Client: The target is anti-sigma F factor from Eubacteriales: MRDKMRLTMNAIAENEYFARVTVAAFSAKMDPTMEELSDIKTAVSEAVTNAVVHGYDGKGGSVEIRAEIQDEWLEVEIEDEGIGMDDVELAMEPLYTSRPETNHAGMGFTFMEAFMDELEVTSTSGQGTKVKMRKKIERPAVLRSKKRSVR

The starting minibinder is: MLRAYETEGGTIEIDVPPEGAPLEEILRFKRRALKQARSASQKLMVVKVADILRLRRRGLDPSWIDAAIEEKQERIRAL

This is the structural model for those sequences.
């Protein structure tokens, strides 16, 4: 199965709900479990919050959300044009803080890693940030049993 | 060391690295334990354990992690 979607919106806190519900609705055709749906929504929420708070400092700006289904894989990209970061690996450390408030970006990536199967972050200062996440949606045996009714 | 953690999503038993373990070993533990976790609360417990180990490894105070994890748990309940 293959499908894709693209959503462009303003990166403001009020739009975080719209983003996570839209990606969750797109993923519904993969027949995810409730836990898988919760994981997807949580990860999208963290990535959009990263764009809103760290990318644009709450002032808004363009954010693009791209989702793609290929077989059992959901891929979600969230890309902003905000301030970006020079050291992605350091920013992904939950231990990095010269200031506690900056540590939120590190915890956000930690949560994205916890709820998705793969995480890639690409960023350059002044050029925005792209977060790419992947999750394998596995069909449960119960659903396979229901589908065998044609015989 | 095998340890059991009770969460509202159920108990998870995970093989926790010793304190002072290299970062690479902590990250491998985190990856393995996250594959074992079934619920959001178990996943958050794994994150908490791993990040406490990472902070202690650097001589940093881990006490803020408990609050951060609890706040995330509450947000997940609201989703």
């Amino acid at each position: 199965m293959r499908d894709k979607m693209r959503l462009t919106m303003n990166a403001i806190a009020e739009n975080e709900y719209f983003a996570r519900v839209t990606v969750a609705a797109f993923s519904a055709k993969m027949d995810p479990t409730m836990e898988e749906l919760s994981d997807i929504k949580t990860a999208v929420s963290e990535a959009v919050t990263n764009a809103v708070v760290h990318g644009y400092d709450g002032k808004g700006g363009s954010v693009e959300i791209r989702a793609e289904i290929q077989d059992e894989w959901l891929e979600v990209e969230i890309e902003d044009e905000g301030i970006g970061m020079d050291d992605v690996e350091l920013a992904m450390e939950p231990l990095y803080t010269s200031r506690p408030e900056t540590n939120h970006a590190g915890m956000g990536f930690t949560f994205m890693e916890a709820f998705m199967d793969e995480l890639e972050v690409t960023s350059t200062s002044g050029q925005g940030t792209k977060v790419k996440m992947r999750k394998k949606i596995e069909r449960p045996a119960v659903l396979r049993s229901k589908k065998r009714s044609v015989r | 060391m095998l340890r059991a953690y009770e969460t509202e999503g159920g108990t998870i038993e995970i093989d926790v690295p010793p304190e002072g373990a290299p970062l690479e070993e902590i990250l491998r533990f985190k990856r393995r334990a996250l594959k074992q976790a079934r619920s959001a609360s178990q996943k958050l417990m794994v994150v908490k354990v791993a990040d406490i180990l990472r902070l202690r490894r650097r001589g940093l105070d881990p006490s803020w992690i408990d609050a951060a994890i609890e706040e995330k748990q509450e947000r997940i309940r609201a989703l």

Consultant: None of these binders has been made or tested, so all structures and binding effects are predictions.

Client: Does the binder mutation pair Leu23Tyr/Arg58His favour binding or disfavour it?

Consultant: It is predicted to disfavour it. In binder helix 2, Arg58 hydrogen-bonds to the backbone of target Leu95, whereas histidine only rests against that residue. Tyr23, in helix 1, gains contact with target Pro94, but binder Leu55 shifts from target Leu95 to Ser98. A looser hold on this loop may be the cost, though either mutation could be responsible.

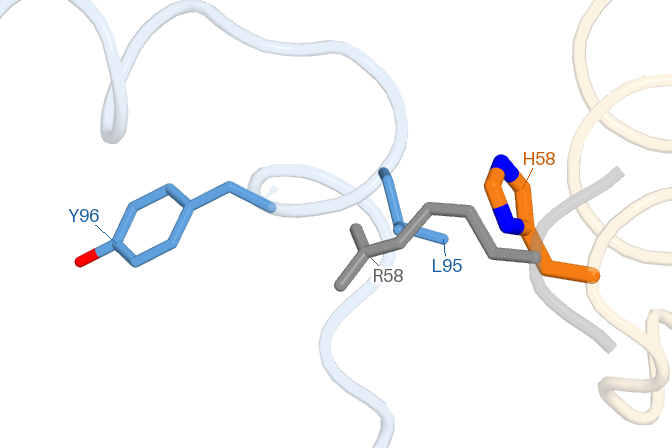
Arg58His, with the old side chain in gray, the new one in orange, and target Leu95 and Tyr96 in blue. In every panel, a dashed line is a polar contact in that particular model; the discussion ignores those that don't recur across predictions.

Client: Can you tell me whether Ser39Ala/Ala40Leu damages the interface?

Consultant: No, predicted binding holds about level. Binder loop position 39 only grazes target Glu35 either way. At the start of helix 2, Leu40 trades a backbone hydrogen bond to target Glu35 for packing on target Phe115, which binder Leu44 lets go. These changes may cancel out, and the starting design remains the template.

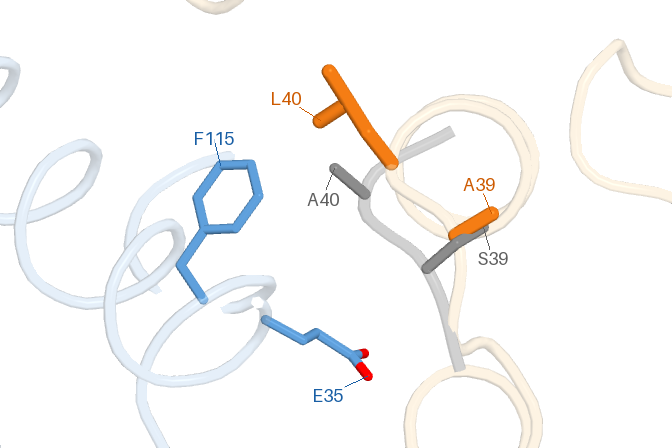
Ser39Ala/Ala40Leu beside target Glu35 and Phe115.

Client: Does Leu34Met/Lys72Phe tend to improve or spoil binding?

Consultant: It is predicted to spoil it badly. Met34, in helix 1, keeps leucine's contact with target Ala114. In helix 3, Phe72 gives up lysine's salt bridge to target Glu46 and lies against target Thr42, Glu46, Phe111 and Phe115. Binder Ile76 loses its contacts with that same Thr42 and Phe115, so the ring may crowd its neighbour, though Met34 could also contribute.

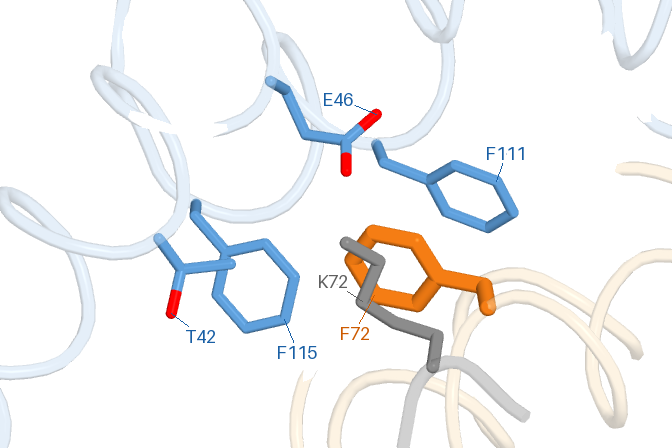
Lys72Phe among target Thr42, Glu46, Phe111 and Phe115.

Client: Does binding survive Ser41Ala/Ala68Val intact?

Consultant: Yes, and it is predicted to improve. In helix 3, Ala68 hardly reaches target Phe111, while valine nestles against target His104, Met107 and Phe111. Binder position 41 makes no lasting contact with either side chain. Better filling of a largely hydrophobic patch is the likely reason, although valine is not tried alone. This variant becomes the template.

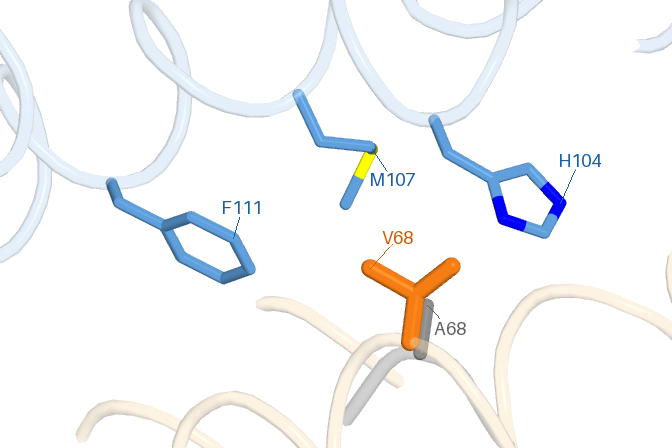
Ala68Val with target His104, Met107 and Phe111.

Client: Choose one label for Arg54Gln: beneficial, detrimental, or neutral.

Consultant: Neutral, as modelled. Arg54, in helix 2, forms a salt bridge with target Glu93 and leans on target Pro94; glutamine merely brushes that loop. The bridge therefore seems dispensable, as charge pairs competing with water often are. The template keeps arginine.

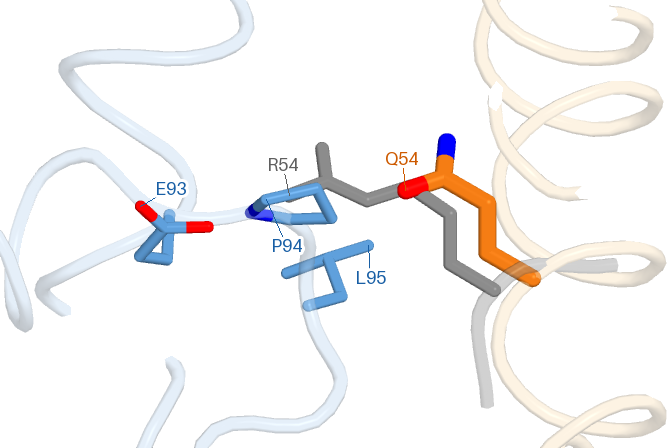
Arg54Gln near target Glu93, Pro94 and Leu95.

Client: Evaluate Arg38Lys/Lys72Leu: better binder, worse binder, or equivalent?

Consultant: A far worse binder, by prediction. In the template, loop residue Arg38 scarcely meets target Glu35, while Lys72 pairs with target Glu46 and lies along target Phe111. The variant cannot be placed reliably on the target, so its contacts offer no explanation.

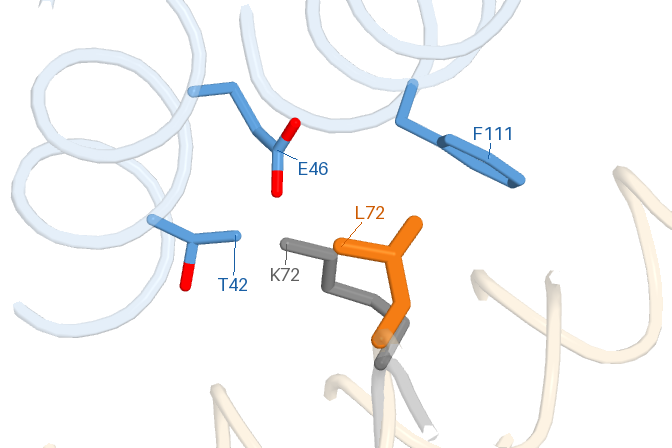
Lys72Leu with target Thr42, Glu46 and Phe111.

Client: Does Leu44Val favour binding or disfavour it?

Consultant: It strongly disfavours predicted binding. Leu44, in helix 2, spans target Phe111 and Phe115. The shorter valine reaches only Phe111, and binder Ile76 also loses Phe115. Leucine's reach appears important at this aromatic pair, and valine's poorer fit to a helix may add to the cost.

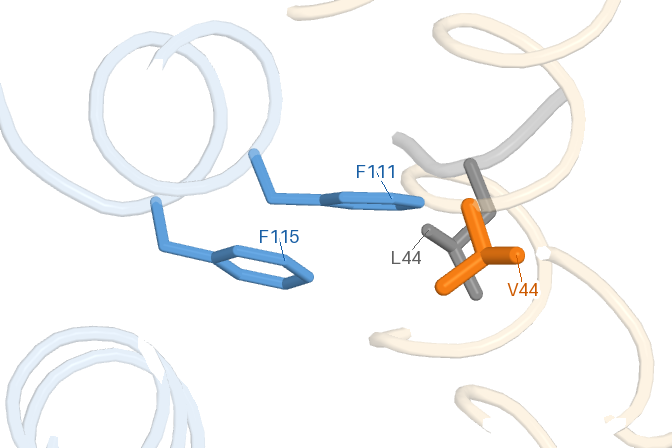
Leu44Val facing target Phe111 and Phe115.

Client: Can you tell me whether Lys43Phe/Lys72His damages the interface?

Consultant: Yes, binding is expected to suffer greatly. Lys43, in helix 2, pairs with target Asp39 and rests on target Phe115, while binder Lys72 pairs with target Glu46. Both flexible, charged side chains become rings. No dependable arrangement emerges for this variant, and the blame cannot be divided.

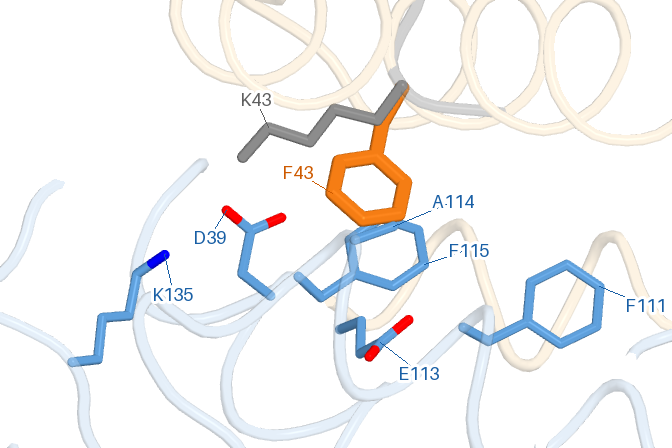
Lys43Phe, overlaid on the template's pose, near target Asp39, Phe115 and Lys135.

Client: Does Leu34Glu/Leu79Tyr tend to improve or spoil binding?

Consultant: It spoils it severely in the prediction. Binder Leu34 covers target Ala114, and the binder's terminal Leu79 sits against target Arg20, Lys41 and Thr42. A charge at a nonpolar contact could be costly, as could tyrosine's bulk, but the variant's placement is too uncertain to tell.

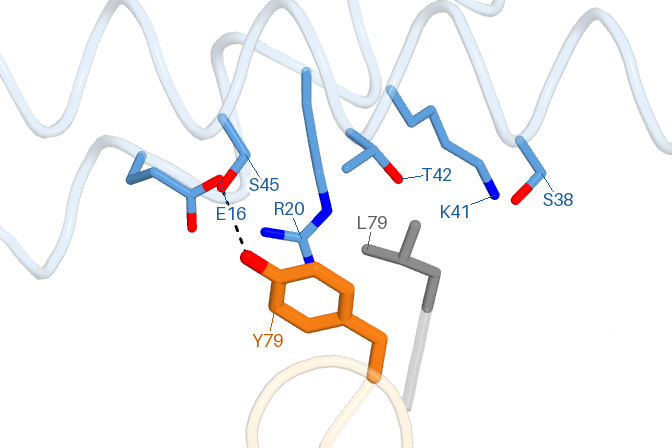
Leu79Tyr with target residues including Arg20, Ser38, Lys41 and Thr42.

Client: Does binding survive Leu34Ile/Arg54Asn intact?

Consultant: No, computed binding weakens sharply. Ile34 still meets target Ala114, but Asn54 loses target Glu93 and Pro94. Further off, binder Val68 and Ile76 part from target Phe111 and Phe115, respectively. Since glutamine is tolerated at binder position 54, disturbed packing from the beta-branched isoleucine is a plausible but unproven cause.

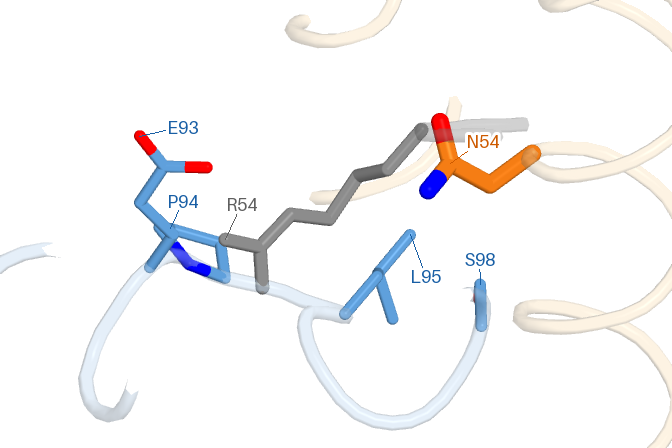
Arg54Asn beside target Glu93, Pro94, Leu95 and Ser98.

Client: Choose one label for Lys72Met/Leu79Gln: beneficial, detrimental, or neutral.

Consultant: Beneficial, as predicted. Met72 fits against target Thr42, Glu46 and Phe111. Lysine's salt bridge goes, but binder Arg75 now pairs with target Glu46 and hydrogen-bonds to target Ser45. Where Leu79 offers only packing, Gln79 hydrogen-bonds to target Ser38 and Thr42, which seems to suit that polar surface. Either mutation may drive the gain, and both enter the template.

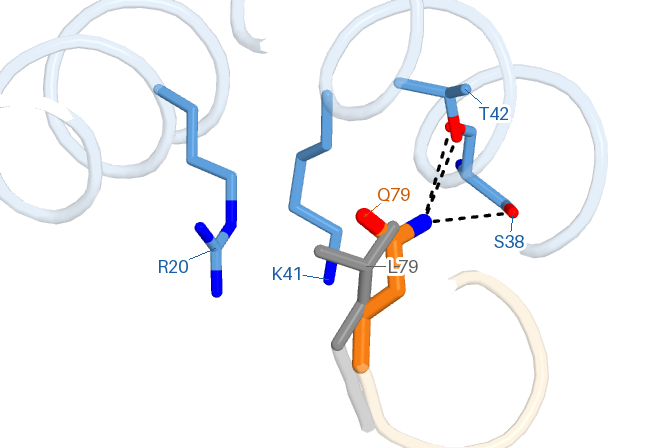
Leu79Gln among target Arg20, Ser38, Lys41 and Thr42.

Client: Evaluate Arg38Trp: better binder, worse binder, or equivalent?

Consultant: A much worse binder is predicted, with no trustworthy placement on the target. Arg38 only skims target Glu35, so its contacts do not explain the loss. The binder's loop may accommodate a bulky aromatic poorly.

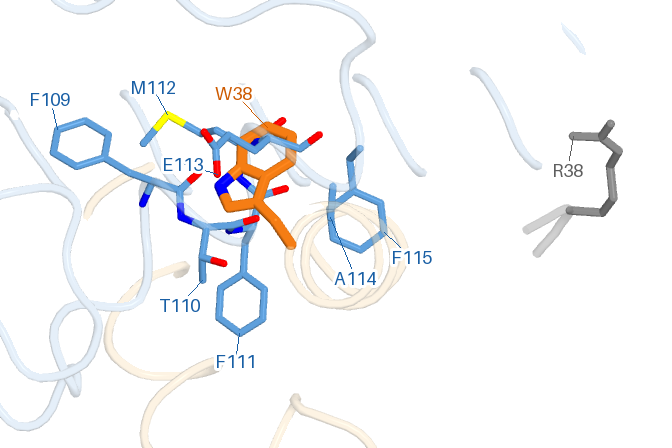
Arg38Trp, overlaid on the template's pose, with target Phe109 through Phe115.

Client: Does Ala40Val/Arg54Leu favour binding or disfavour it?

Consultant: It disfavours it in the model. Val40 keeps the backbone hydrogen bond to target Glu35 and adds contact with target Phe115. Leu54 rests on target Pro94, just as arginine does in this template. These contacts leave the decline unexplained.

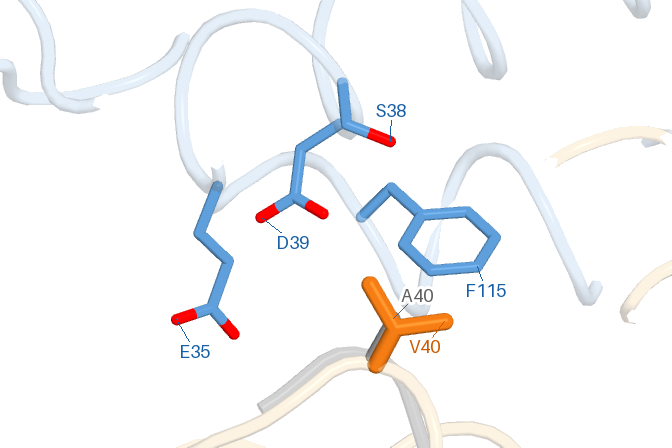
Ala40Val near target Glu35, Ser38, Asp39 and Phe115.

Client: Can you tell me whether Arg54Lys/Gln79Asp damages the interface?

Consultant: No, binding is expected to hold. Lys54 preserves the contact with target Pro94. Asp79 exchanges glutamine's hydrogen bonds for salt bridges to target Arg20 and Lys41, apparently a comparable way of engaging that polar patch. The template is unchanged.

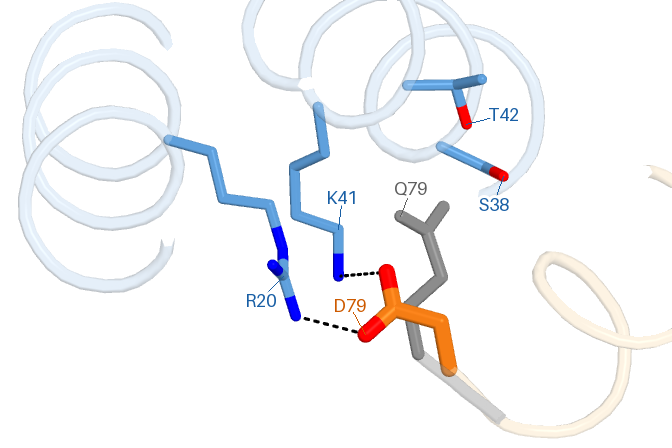
Gln79Asp with target Arg20, Ser38, Lys41 and Thr42.

Client: Does Asp51Ser tend to improve or spoil binding?

Consultant: It is predicted to improve it. Asp51, in helix 2, touches target Pro94 and hydrogen-bonds to target Thr110, whereas serine just grazes target Met107. Lost contacts do not explain a gain; perhaps partly burying aspartate's charge costs more than its hydrogen bond repays. Ser51 joins the template.

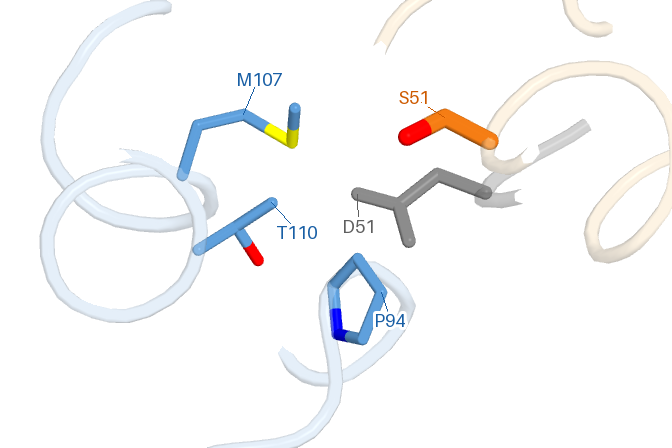
Asp51Ser beside target Pro94, Met107 and Thr110.

Client: Does binding survive Ala40Leu/Leu55Ile intact?

Consultant: No, modelled binding weakens. Leu40 again gains target Phe115 and drops the hydrogen bond to target Glu35, while binder Leu44 loses Phe115. Ile55, in helix 2, moves from target Leu95 to Pro94, and binder Gln79 loses its bonds to target Ser38. Ala40Leu is tolerated alongside Ser39Ala, which casts suspicion on Ile55, but the templates differ.

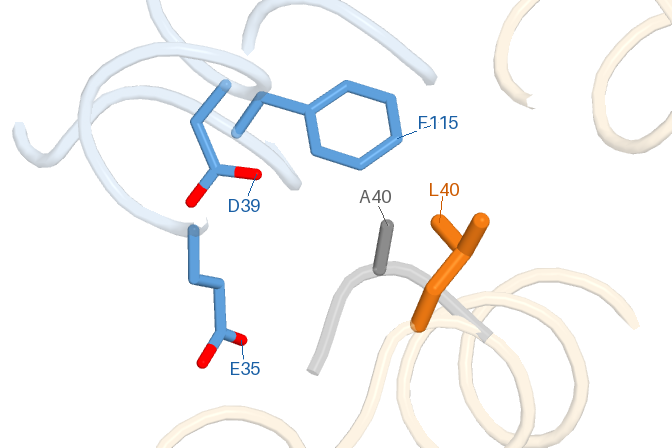
Ala40Leu near target Glu35, Asp39 and Phe115.

Client: Which design is best overall?

Consultant: The one carrying Ser41Ala/Asp51Ser/Ala68Val/Lys72Met/Leu79Gln, predicted to bind far better than the start: MLRAYETEGGTIEIDVPPEGAPLEEILRFKRRALKQARSAAQKLMVVKVASILRLRRRGLDPSWIDAVIEEMQERIRAQ

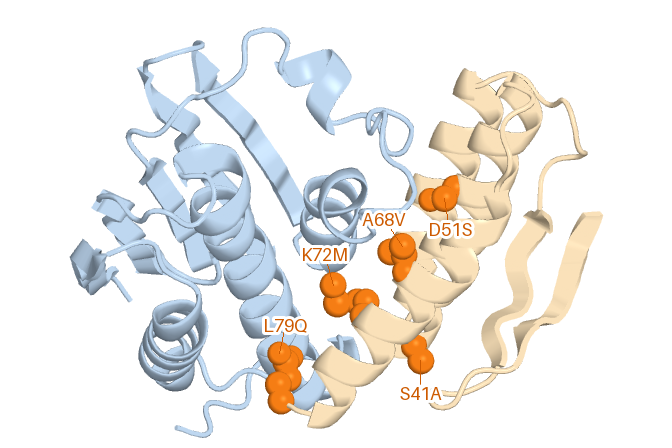
The final complex, with the target in pale blue, the binder in pale orange and the side chains changed from the start as orange spheres.

Client: What does this target want from a binder?

Consultant: The predictions favour aliphatic side chains covering target Met107, Phe111 and Phe115, supplied by binder Leu44, Val68, Ile69, Met72 and Ile76, with Leu34 on target Ala114. The evidence is most direct for leucine at binder position 44.

Around that core, they favour polar partners: binder Lys43 for target Asp39, binder Arg75 for target Glu46, and glutamine or aspartate at binder position 79. Small, neutral serine is preferred to aspartate at binder position 51, while 54 accepts arginine, lysine or glutamine.

They argue against shortening binder Leu44 or placing tryptophan at 38. More tentatively, because those mutations come in pairs, they discourage replacing binder Leu34, Lys43, Leu55 or Arg58, or putting a ring or leucine at 72. No variant that enlarges binder Ala40 improves predicted binding, despite the added contact with target Phe115.